Designing a nanobody against a bacterial acyl carrier protein

Target, the acyl carrier protein: MPTEDKLKKIFAEALGIPHGIVDDNLKYAELAEWDSVAHMTLIAAIEEAFDIMMDAEDVIEMSSFVRAKQIVAKYHQ

Starting binder, a 122-residue nanobody (VHH): QVQLVESGGGVVQAGGSLRLSCAASGSNFRVFLMAWYRQAPGNVRRLVAAIALVFGMINYEDSVRGRFTISRDNAENTVSLQMNSLKPEDTAIYYCNVWVRRGTRSRLYQSWGQGTQVTVSS

Modelled complex:
């Protein structure tokens, strides 16, 4: 599964939102479903799926789908 | 291995107040979010309030907004829930919840307290 498609699936499941709205416009500040608990669920799911451990700065700064792609790319290499 | 110690539950008359407290302890861990959930008889456990380091996020269940206040002491990894204007429907077992990472070799995980009973009589 391509990394972006894998990440979209994780976002949809963790945030409880439809697949189709997970795109480059998705930002935490503009999505009510992306609350503090959902954020931690999302981080944990990404860490599990990609076998990575994000540092605290990346956890704090993952505020959009675009940022999530950038962060995963940073660790997945 | 992160230990959670809850306190502050009890019996109170409607309109009264209680303050719940939960301290996370152990070695070599970092707390990313602290929360209170509650479970009334016959119901699922549901979020009451959460406070995270991330984005300064504080979230409340709609039914407690304006009445309950969550706060955190980062130096002691302690979360508190000030519960004012209590109603009989607030009666439940309240559970402390944390999202933590232990050391540098574990993924994020949740830990739960054993629960403290809050009973609000009319």
């Amino acid at each position: 599964m391509p990394t972006e498609d894998k990440l979209k699936k994780i976002f949809a499941e963790a945030l409880g939102i439809p697949h189709g709205i997970v795109d480059d416009n998705l930002k935490y500040a503009e999505l009510a479903e992306w609350d503090s608990v959902a954020h931690m669920t999302l981080i944990a799911a990404i860490e599990e799926a990609f076998d990575i451990m994000m540092d605290a700065e990346d956890v704090i700064e993952m505020s959009s789908f675009v940022r999530a792609k950038q962060i995963v790319a940073k660790y997945h290499q | 291995q992160v230990q959670l110690v809850e306190s502050g539950g009890g019996v109170v008359q409607a309109g009264g107040s209680l303050r719940l407290s939960c301290a996370a302890s152990g070695s070599n861990f970092r707390v990313f979010l602290m929360a209170w959930y509650r479970q009334a008889p016959g119901n699922v456990r549901r979020l009451v309030a959460a406070i995270a380091l991330v984005f300064g996020m504080i979230n409340y269940e709609d039914s407690v907004r304006g009445r309950f206040t969550i706060s955190r002491d980062n130096a002691e990894n302690t979360v508190s829930l000030q519960m004012n204007s209590l109603k009989p429907e607030d009666t439940a077992i309240y559970y402390c919840n944390v999202w933590v990472r232990r050391g540098t070799r574990s993924r994020l995980y949740q830990s739960w307290g054993q629960g403290t009973q809050v009973t609000v009589s009319s």

The site centers on the target's helical stretch from Ser36 to Glu48. Target Met40 is surrounded by binder Phe32 and Leu33 from CDR1 and Trp99 and Leu108 from CDR3. On one side, CDR2 lies against target Tyr28, Ser36, His39 and Ile60. On the other, CDR3 arginines meet the target's acidic Glu47, Glu48 and Asp51.

All structures and outcomes here are predictions, untested by experiment. Residues are numbered sequentially along each chain, not by an antibody scheme. Mutations are always in the binder, and each variant is built on and compared with the current lead, initially the starting design.

1. What does Val54Ser + Met57Lys + Trp99Leu do? In CDR2, Val54 touches target His39 and Ile60, and Met57 touches target Tyr28, Asp35 and Ser36. Trp99 covers target Met40, Thr41 and Ala44. Result: The variant is computed to be strongly unfavorable, and the starting design stays. No reliable binding pose emerges. Lost nonpolar surface is a plausible cause, though no single mutation can be blamed.

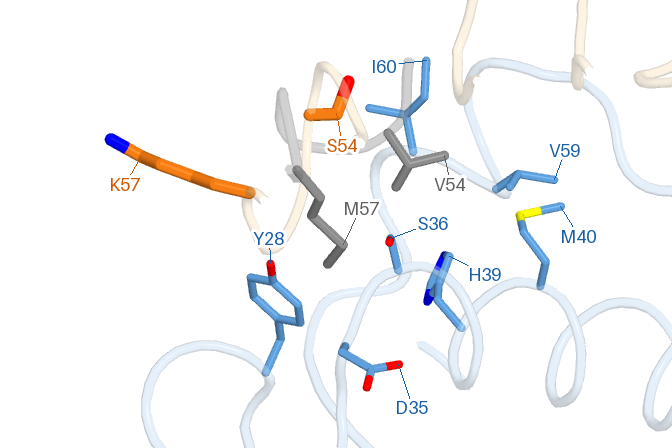
Met57Lys and Val54Ser near target Tyr28, Ser36, His39 and Ile60, with old side chains gray, new ones orange and target residues blue. Here and below, any dashes link polar atoms that lie close in one sampled model; the text goes by what most predictions agree on, which may be fewer bonds.

2. How does Leu33Arg + Ser106Asn fare? Leu33 sits against target Ser36, Val37 and Met40, while Ser106 in CDR3 grazes target Met53. Result: Computed to be strongly unfavorable, the pair is dropped. The binder cannot be placed with confidence, perhaps because a charged arginine suits this largely nonpolar patch poorly.

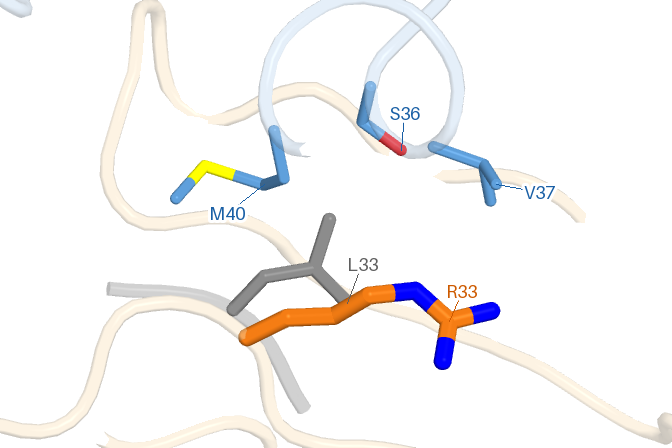
Leu33Arg beside target Ser36, Val37 and Met40.

3. What follows from Phe55Thr + Trp99Val? Phe55 in CDR2 contacts target Tyr28, His39, Ile60 and Ser63, and Trp99 spans target Met40, Thr41 and Ala44. Result: The change is computed to be highly unfavorable and is discarded. The pose is uncertain. Short, branched side chains probably cannot cover what the aromatic rings do.

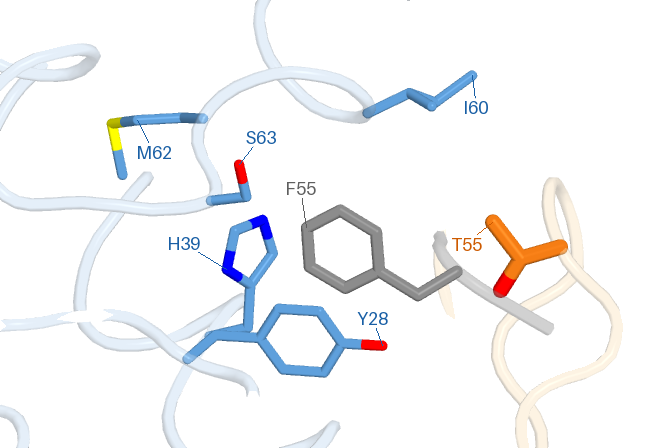
Phe55Thr, laid onto the earlier design's pose, near target Tyr28, His39, Ile60 and Ser63.

4. What does Leu33Lys do alone? It replaces the CDR1 leucine resting on target Ser36, Val37 and Met40. Result: This mutation is computed to be strongly unfavorable, so the lead stands. Changing this position is enough to lose a dependable pose, likely because lysine's charge is costly to bury against valine and methionine.

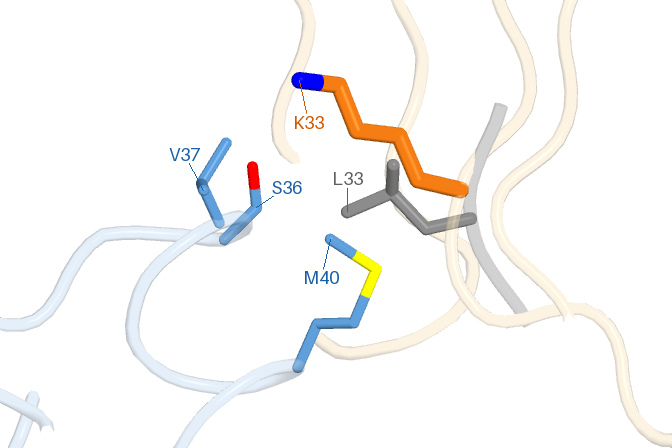
Leu33Lys beside target Ser36, Val37 and Met40.

5. What about Leu33Ser + Ser106Ala? Leu33 again starts against target Ser36, Val37 and Met40, and Ser106 at the edge of target Met53. Result: The pair is computed to be unfavorable and is not kept. Ser33 only brushes target Met40, while Ala106 keeps the same faint contact as before. Serine seems too small to fill the leucine's space.

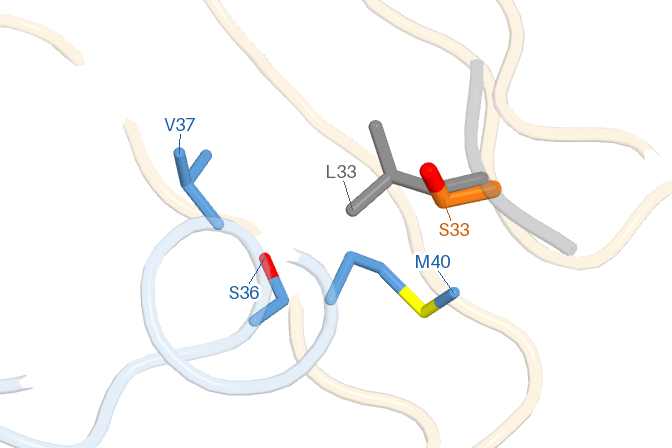
Leu33Ser with target Ser36, Val37 and Met40.

6. How does Leu33Asn + Val54Asn + Phe55Tyr compare? Leu33 meets target Ser36, Val37 and Met40. Val54 and Phe55 share target His39 and Ile60, and the ring also reaches target Tyr28 and Ser63. Result: The lead holds, as this set is computed to be strongly unfavorable. No trustworthy pose is found. The added polar groups may give up water without gaining hydrogen-bond partners.

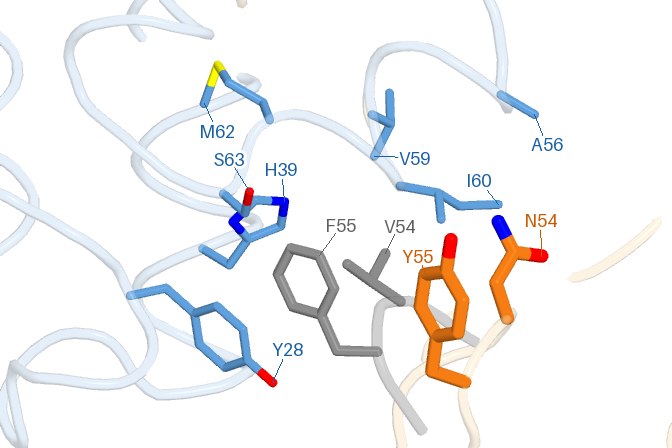
Phe55Tyr and Val54Asn, laid onto the earlier design's pose, near target Tyr28, His39 and Ile60.

7. What happens with Phe32Asp + Thr104Tyr? Phe32 lies on target Met40, Ala56 and Val59, and Thr104 in CDR3 skims target Met53. Result: The variant is computed to be unfavorable and is set aside. Its placement is unresolved. A carboxylate facing nonpolar side chains is a likely problem, although the tyrosine may contribute.

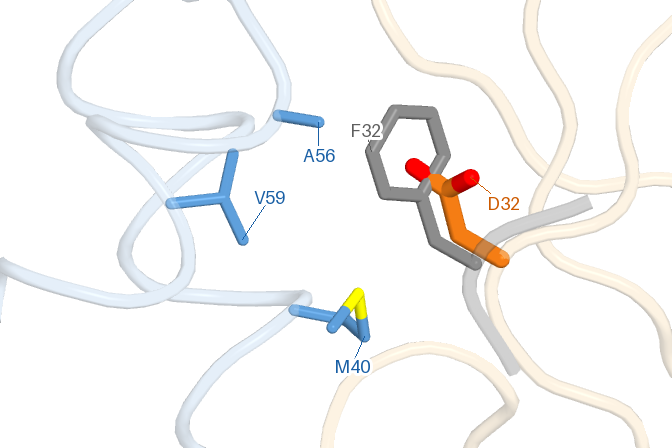
Phe32Asp near target Met40, Ala56 and Val59.

8. What does Met57Glu + Ser106Ala bring? Met57 rests on target Tyr28, Asp35 and Ser36, while Ser106 grazes target Met53. Result: The pair is computed to be favorable and becomes the current lead. Glu57 hydrogen-bonds to target Tyr28 and the backbone of target Ser36, and Ala106 remains peripheral. Binder Val54 loses target Ile60, and binder Asn59 loses its bond to the target Ser36 backbone. A hydrogen-bond acceptor plausibly suits this polar rim better than methionine does.

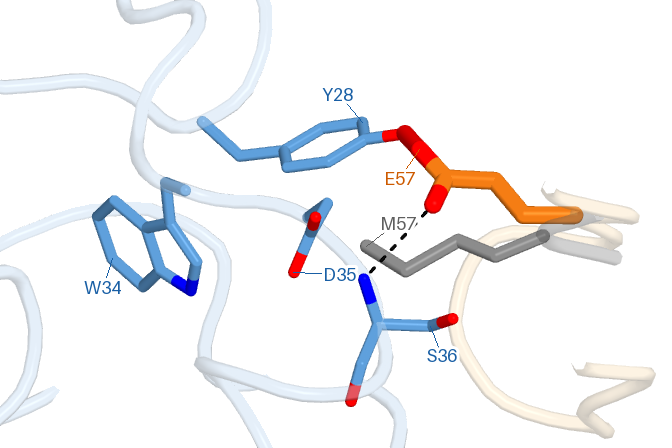
Met57Glu beside target Tyr28, Asp35 and Ser36.

9. How does Glu57Leu + Arg101Phe + Leu108Tyr fare? Glu57 bonds to target Tyr28 and Ser36. In CDR3, Arg101 forms a salt bridge with target Glu47 and a hydrogen bond to the target Met54 backbone. Leu108 touches target Met40 and Ile43, with a backbone hydrogen bond to target Glu47. Result: Computed to be strongly unfavorable, the variant is dropped. It has no settled pose, possibly because leucine and phenylalanine cannot replace the polar links at either end of the site.

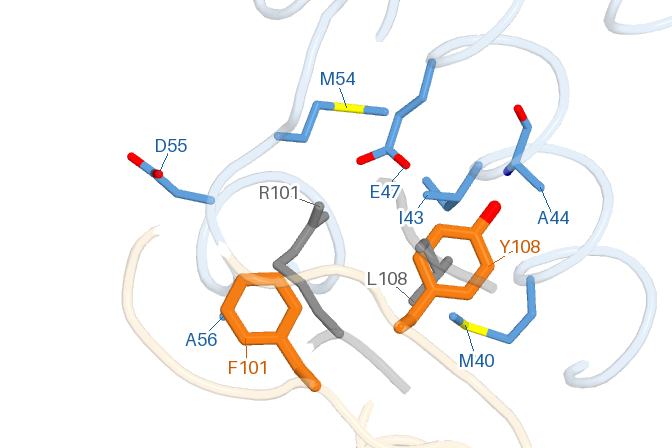
Leu108Tyr and Arg101Phe near target Met40, Ile43, Glu47 and Met54.

10. What comes of Arg30Tyr + Arg101Thr + Arg107Asn? Arg30 in CDR1 touches target Ala56, and Arg101 links to target Glu47 and Met54. Arg107 in CDR3 lies along target Glu47 and Glu48 and pairs with target Asp51. Result: The set is computed to be unfavorable, leaving the lead unchanged. Tyr30 still touches target Ala56, Thr101 makes no lasting contact, and Asn107 only skims target Glu47, Ile52 and Met53. Losing salt bridges to the acidic patch is the likely cost.

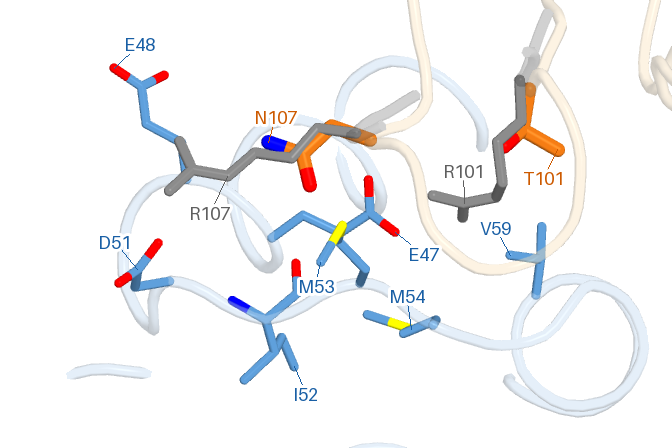
Arg107Asn and Arg101Thr near target Glu47, Glu48, Asp51 and Met54.

11. What does Phe32Ile + Arg107Lys do? Phe32 covers target Met40, Ala56 and Val59, and Arg107 meets target Glu47, Glu48 and Asp51. Result: This pair is computed to be strongly unfavorable and is rejected. No reliable pose remains, even though nonpolar character and charge are preserved. The flat shape of the ring, the guanidinium group or both may matter.

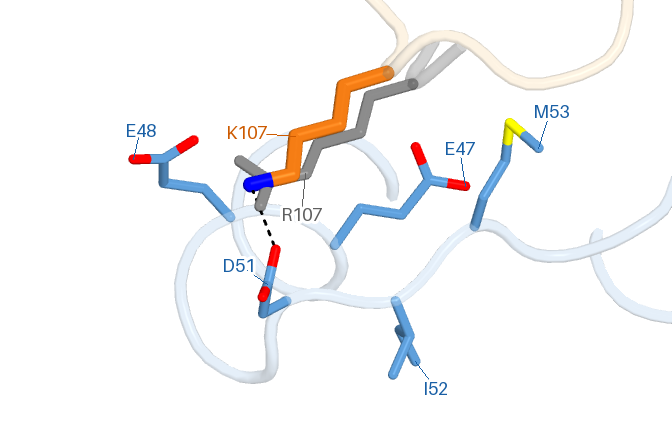
Arg107Lys near target Glu47, Glu48 and Asp51.

12. What is the effect of Trp99Phe? The tryptophan spans target Met40, Thr41 and Ala44. Result: The mutation is computed to be unfavorable and is not adopted. Phe99 keeps target Met40 and Thr41 but misses Ala44. CDR2 contacts rearrange, and binder Arg30 and Phe32 lose target Ala56. The larger indole appears to reach farther along the helix.

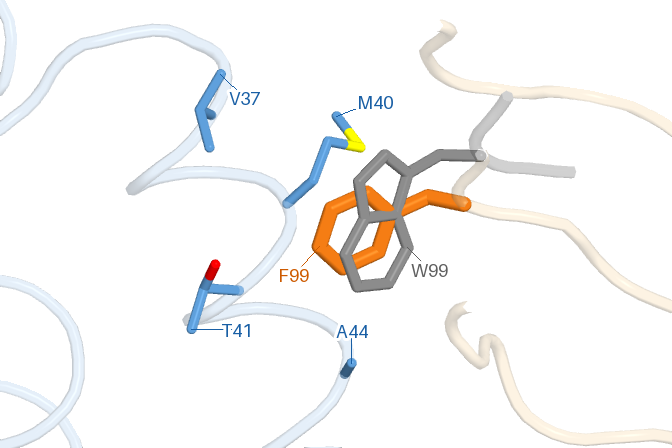
Trp99Phe with target Val37, Met40, Thr41 and Ala44.

13. How does Phe55Thr + Arg101Gly + Leu108Arg compare? Phe55 touches target Tyr28, His39 and Ser63, Arg101 bonds to target Glu47 and Met54, and Leu108 rests on target Met40 and Ile43. Result: The combination is computed to be highly unfavorable, and the lead stays. The binder's position is uncertain. Lost packing, a looser loop and a charge facing nonpolar surface could each contribute.

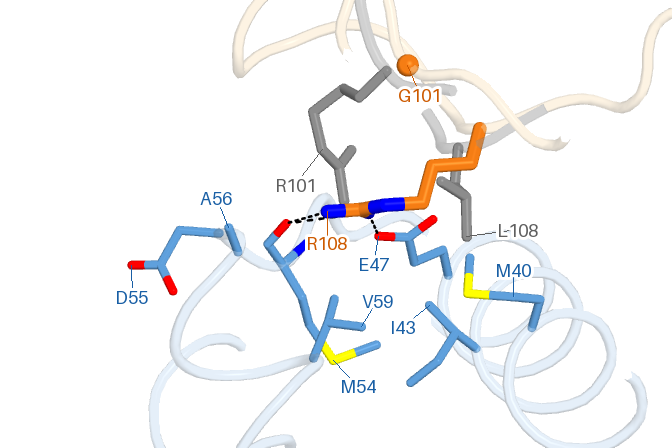
Leu108Arg and Arg101Gly near target Met40, Ile43, Glu47 and Met54.

14. What about Ala52Ser + Arg101Thr + Arg105Lys? Ala52 in CDR2 grazes target Ser36, Arg101 bonds to target Glu47 and Met54, and Arg105 in CDR3 brushes target Met53. Result: Computed to be favorable, this variant becomes the current lead. Ser52 and Lys105 remain marginal, and Thr101 gives up the arginine's bonds. Binder Val54 trades target His39 for Ile60, while binder Phe55 loses target Ser63. The contacts do not explain the gain.

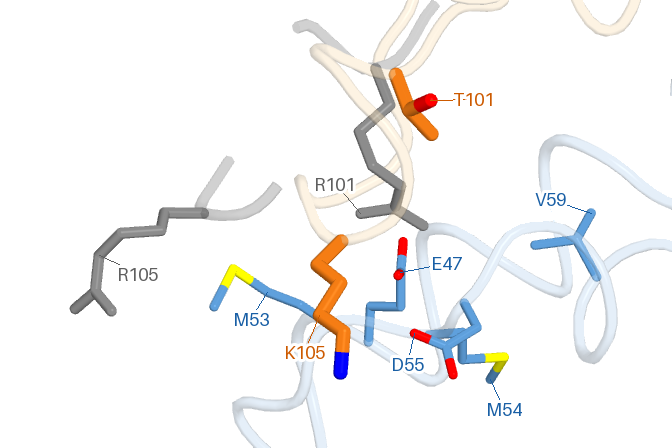
Arg101Thr and Arg105Lys near target Glu47, Met53 and Met54.

15. What follows from Arg30Tyr + Val54Pro + Leu108Phe? Arg30 touches target Ala56, and Val54 now touches target Met40 and Ile60. Leu108 meets target Met40 and Ile43, with its backbone bond to target Glu47. Result: The set is computed to be strongly unfavorable and is discarded. Tyr30 and Pro54 lose steady contact, and Phe108 lands instead on target Ala56, Val59 and Ile60. This suggests a shifted binder, perhaps from the bulkier ring or a proline-altered loop.

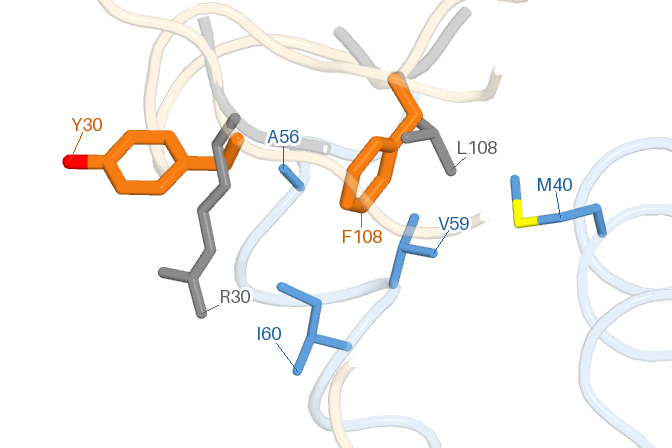
Leu108Phe and Arg30Tyr, with the old binder laid onto the new pose, near target Met40, Ala56, Val59 and Ile60.

16. What does Val54Ile + Phe55Leu + Thr101Arg do? Val54 contacts target Met40 and Ile60, Phe55 contacts target Tyr28 and His39, and Thr101 has no stable partner. Result: The variant is computed to be favorable and takes over as the current lead. Ile54 reaches target Ala56, Val59 and Ile60, and Leu55 fits against target Tyr28, Ser36 and His39. Arg101 regains its bonds to target Glu47 and Met54. Closer nonpolar fit and restored charge pairing may both help, but their shares cannot be separated.

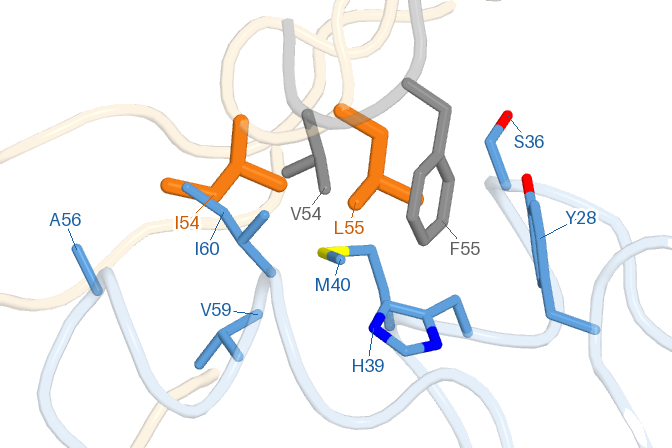
Phe55Leu and Val54Ile near target Tyr28, His39, Ala56 and Ile60.

17. How does Leu53Ile fare? This CDR2 leucine has no persistent contact with the target. Result: The mutation is computed to be favorable and is carried forward. Ile53 also stays off the target, and binder Ile54 loses target Val59. Direct contacts offer no explanation, though branching nearer the backbone might help shape the loop.

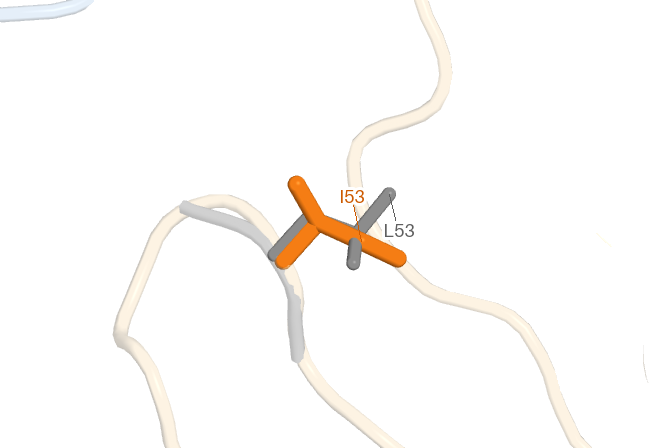
Leu53Ile, with no target residue close enough to be drawn.

18. What happens with Trp99Phe + Lys105Arg? Trp99 covers target Met40, Thr41 and Ala44, and Lys105 skims target Met53. Result: The pair is computed to be unfavorable, so the lead is retained. Phe99 misses target Ala44, Arg105 stays peripheral, and binder Leu108 exchanges target Met40 for Ala44. The smaller ring is the likelier cause.

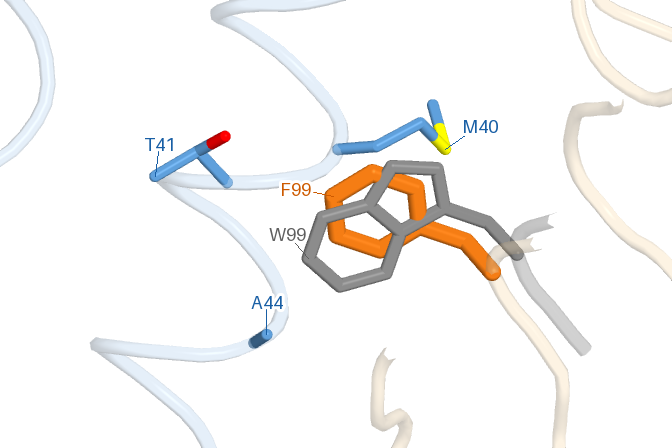
Trp99Phe beside target Met40, Thr41 and Ala44.

19. What does Trp99Phe do alone in the current lead? Trp99 still rests on target Met40, Thr41 and Ala44. Result: It is again computed to be unfavorable and is dropped. Phe99 lacks the contact with target Ala44, binder Leu33 loses target Ser36, and binder Leu55 gains target Met40. The same outcome in different backgrounds suggests that the full indole is useful here.

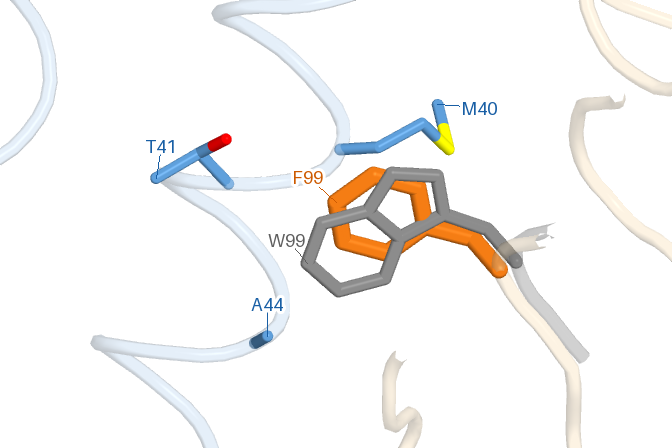
Trp99Phe with target Met40, Thr41 and Ala44.

The best design overall is variant 17, computed to be far more favorable than the start, with a confidently predicted interface. It carries Ala52Ser + Leu53Ile + Val54Ile + Phe55Leu + Met57Glu + Arg105Lys + Ser106Ala.

Final binder: QVQLVESGGGVVQAGGSLRLSCAASGSNFRVFLMAWYRQAPGNVRRLVAAISIILGEINYEDSVRGRFTISRDNAENTVSLQMNSLKPEDTAIYYCNVWVRRGTKARLYQSWGQGTQVTVSS

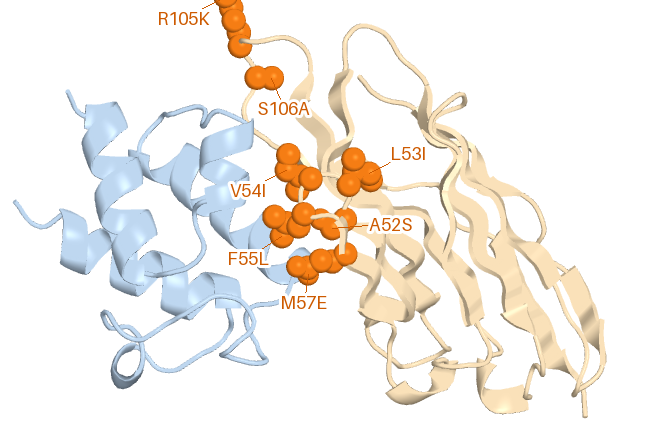
The final complex, with the target pale blue, the binder pale orange and side chains that differ from the start as orange spheres.

What does this target want from a binder? The predictions favor a nonpolar core around target Met40, made of binder Phe32, Leu33, Trp99 and Leu108, with framework Leu47 on target Val37. The evidence is clearest for leucine at 33 and tryptophan at 99, where single mutations are unfavorable. Positions 32 and 108 change only alongside others.

In CDR2, the predictions favor aliphatic Ile54 and Leu55 against the target surface around His39 and Ile60, with Ile53 next to them. At the rim they favor hydrogen-bonding side chains: binder Glu57 for target Tyr28 and binder Asn59 for target Ser36. The target's Glu47, Glu48 and Asp51 are matched by binder Arg101 and Arg107, although one favorable variant does without Arg101.

The predictions argue against charged or small polar residues in the core, a smaller side chain at binder position 99, and removing both of those arginines together. Even swaps between similar side chains deserve checking, since they move the computed outcome in both directions.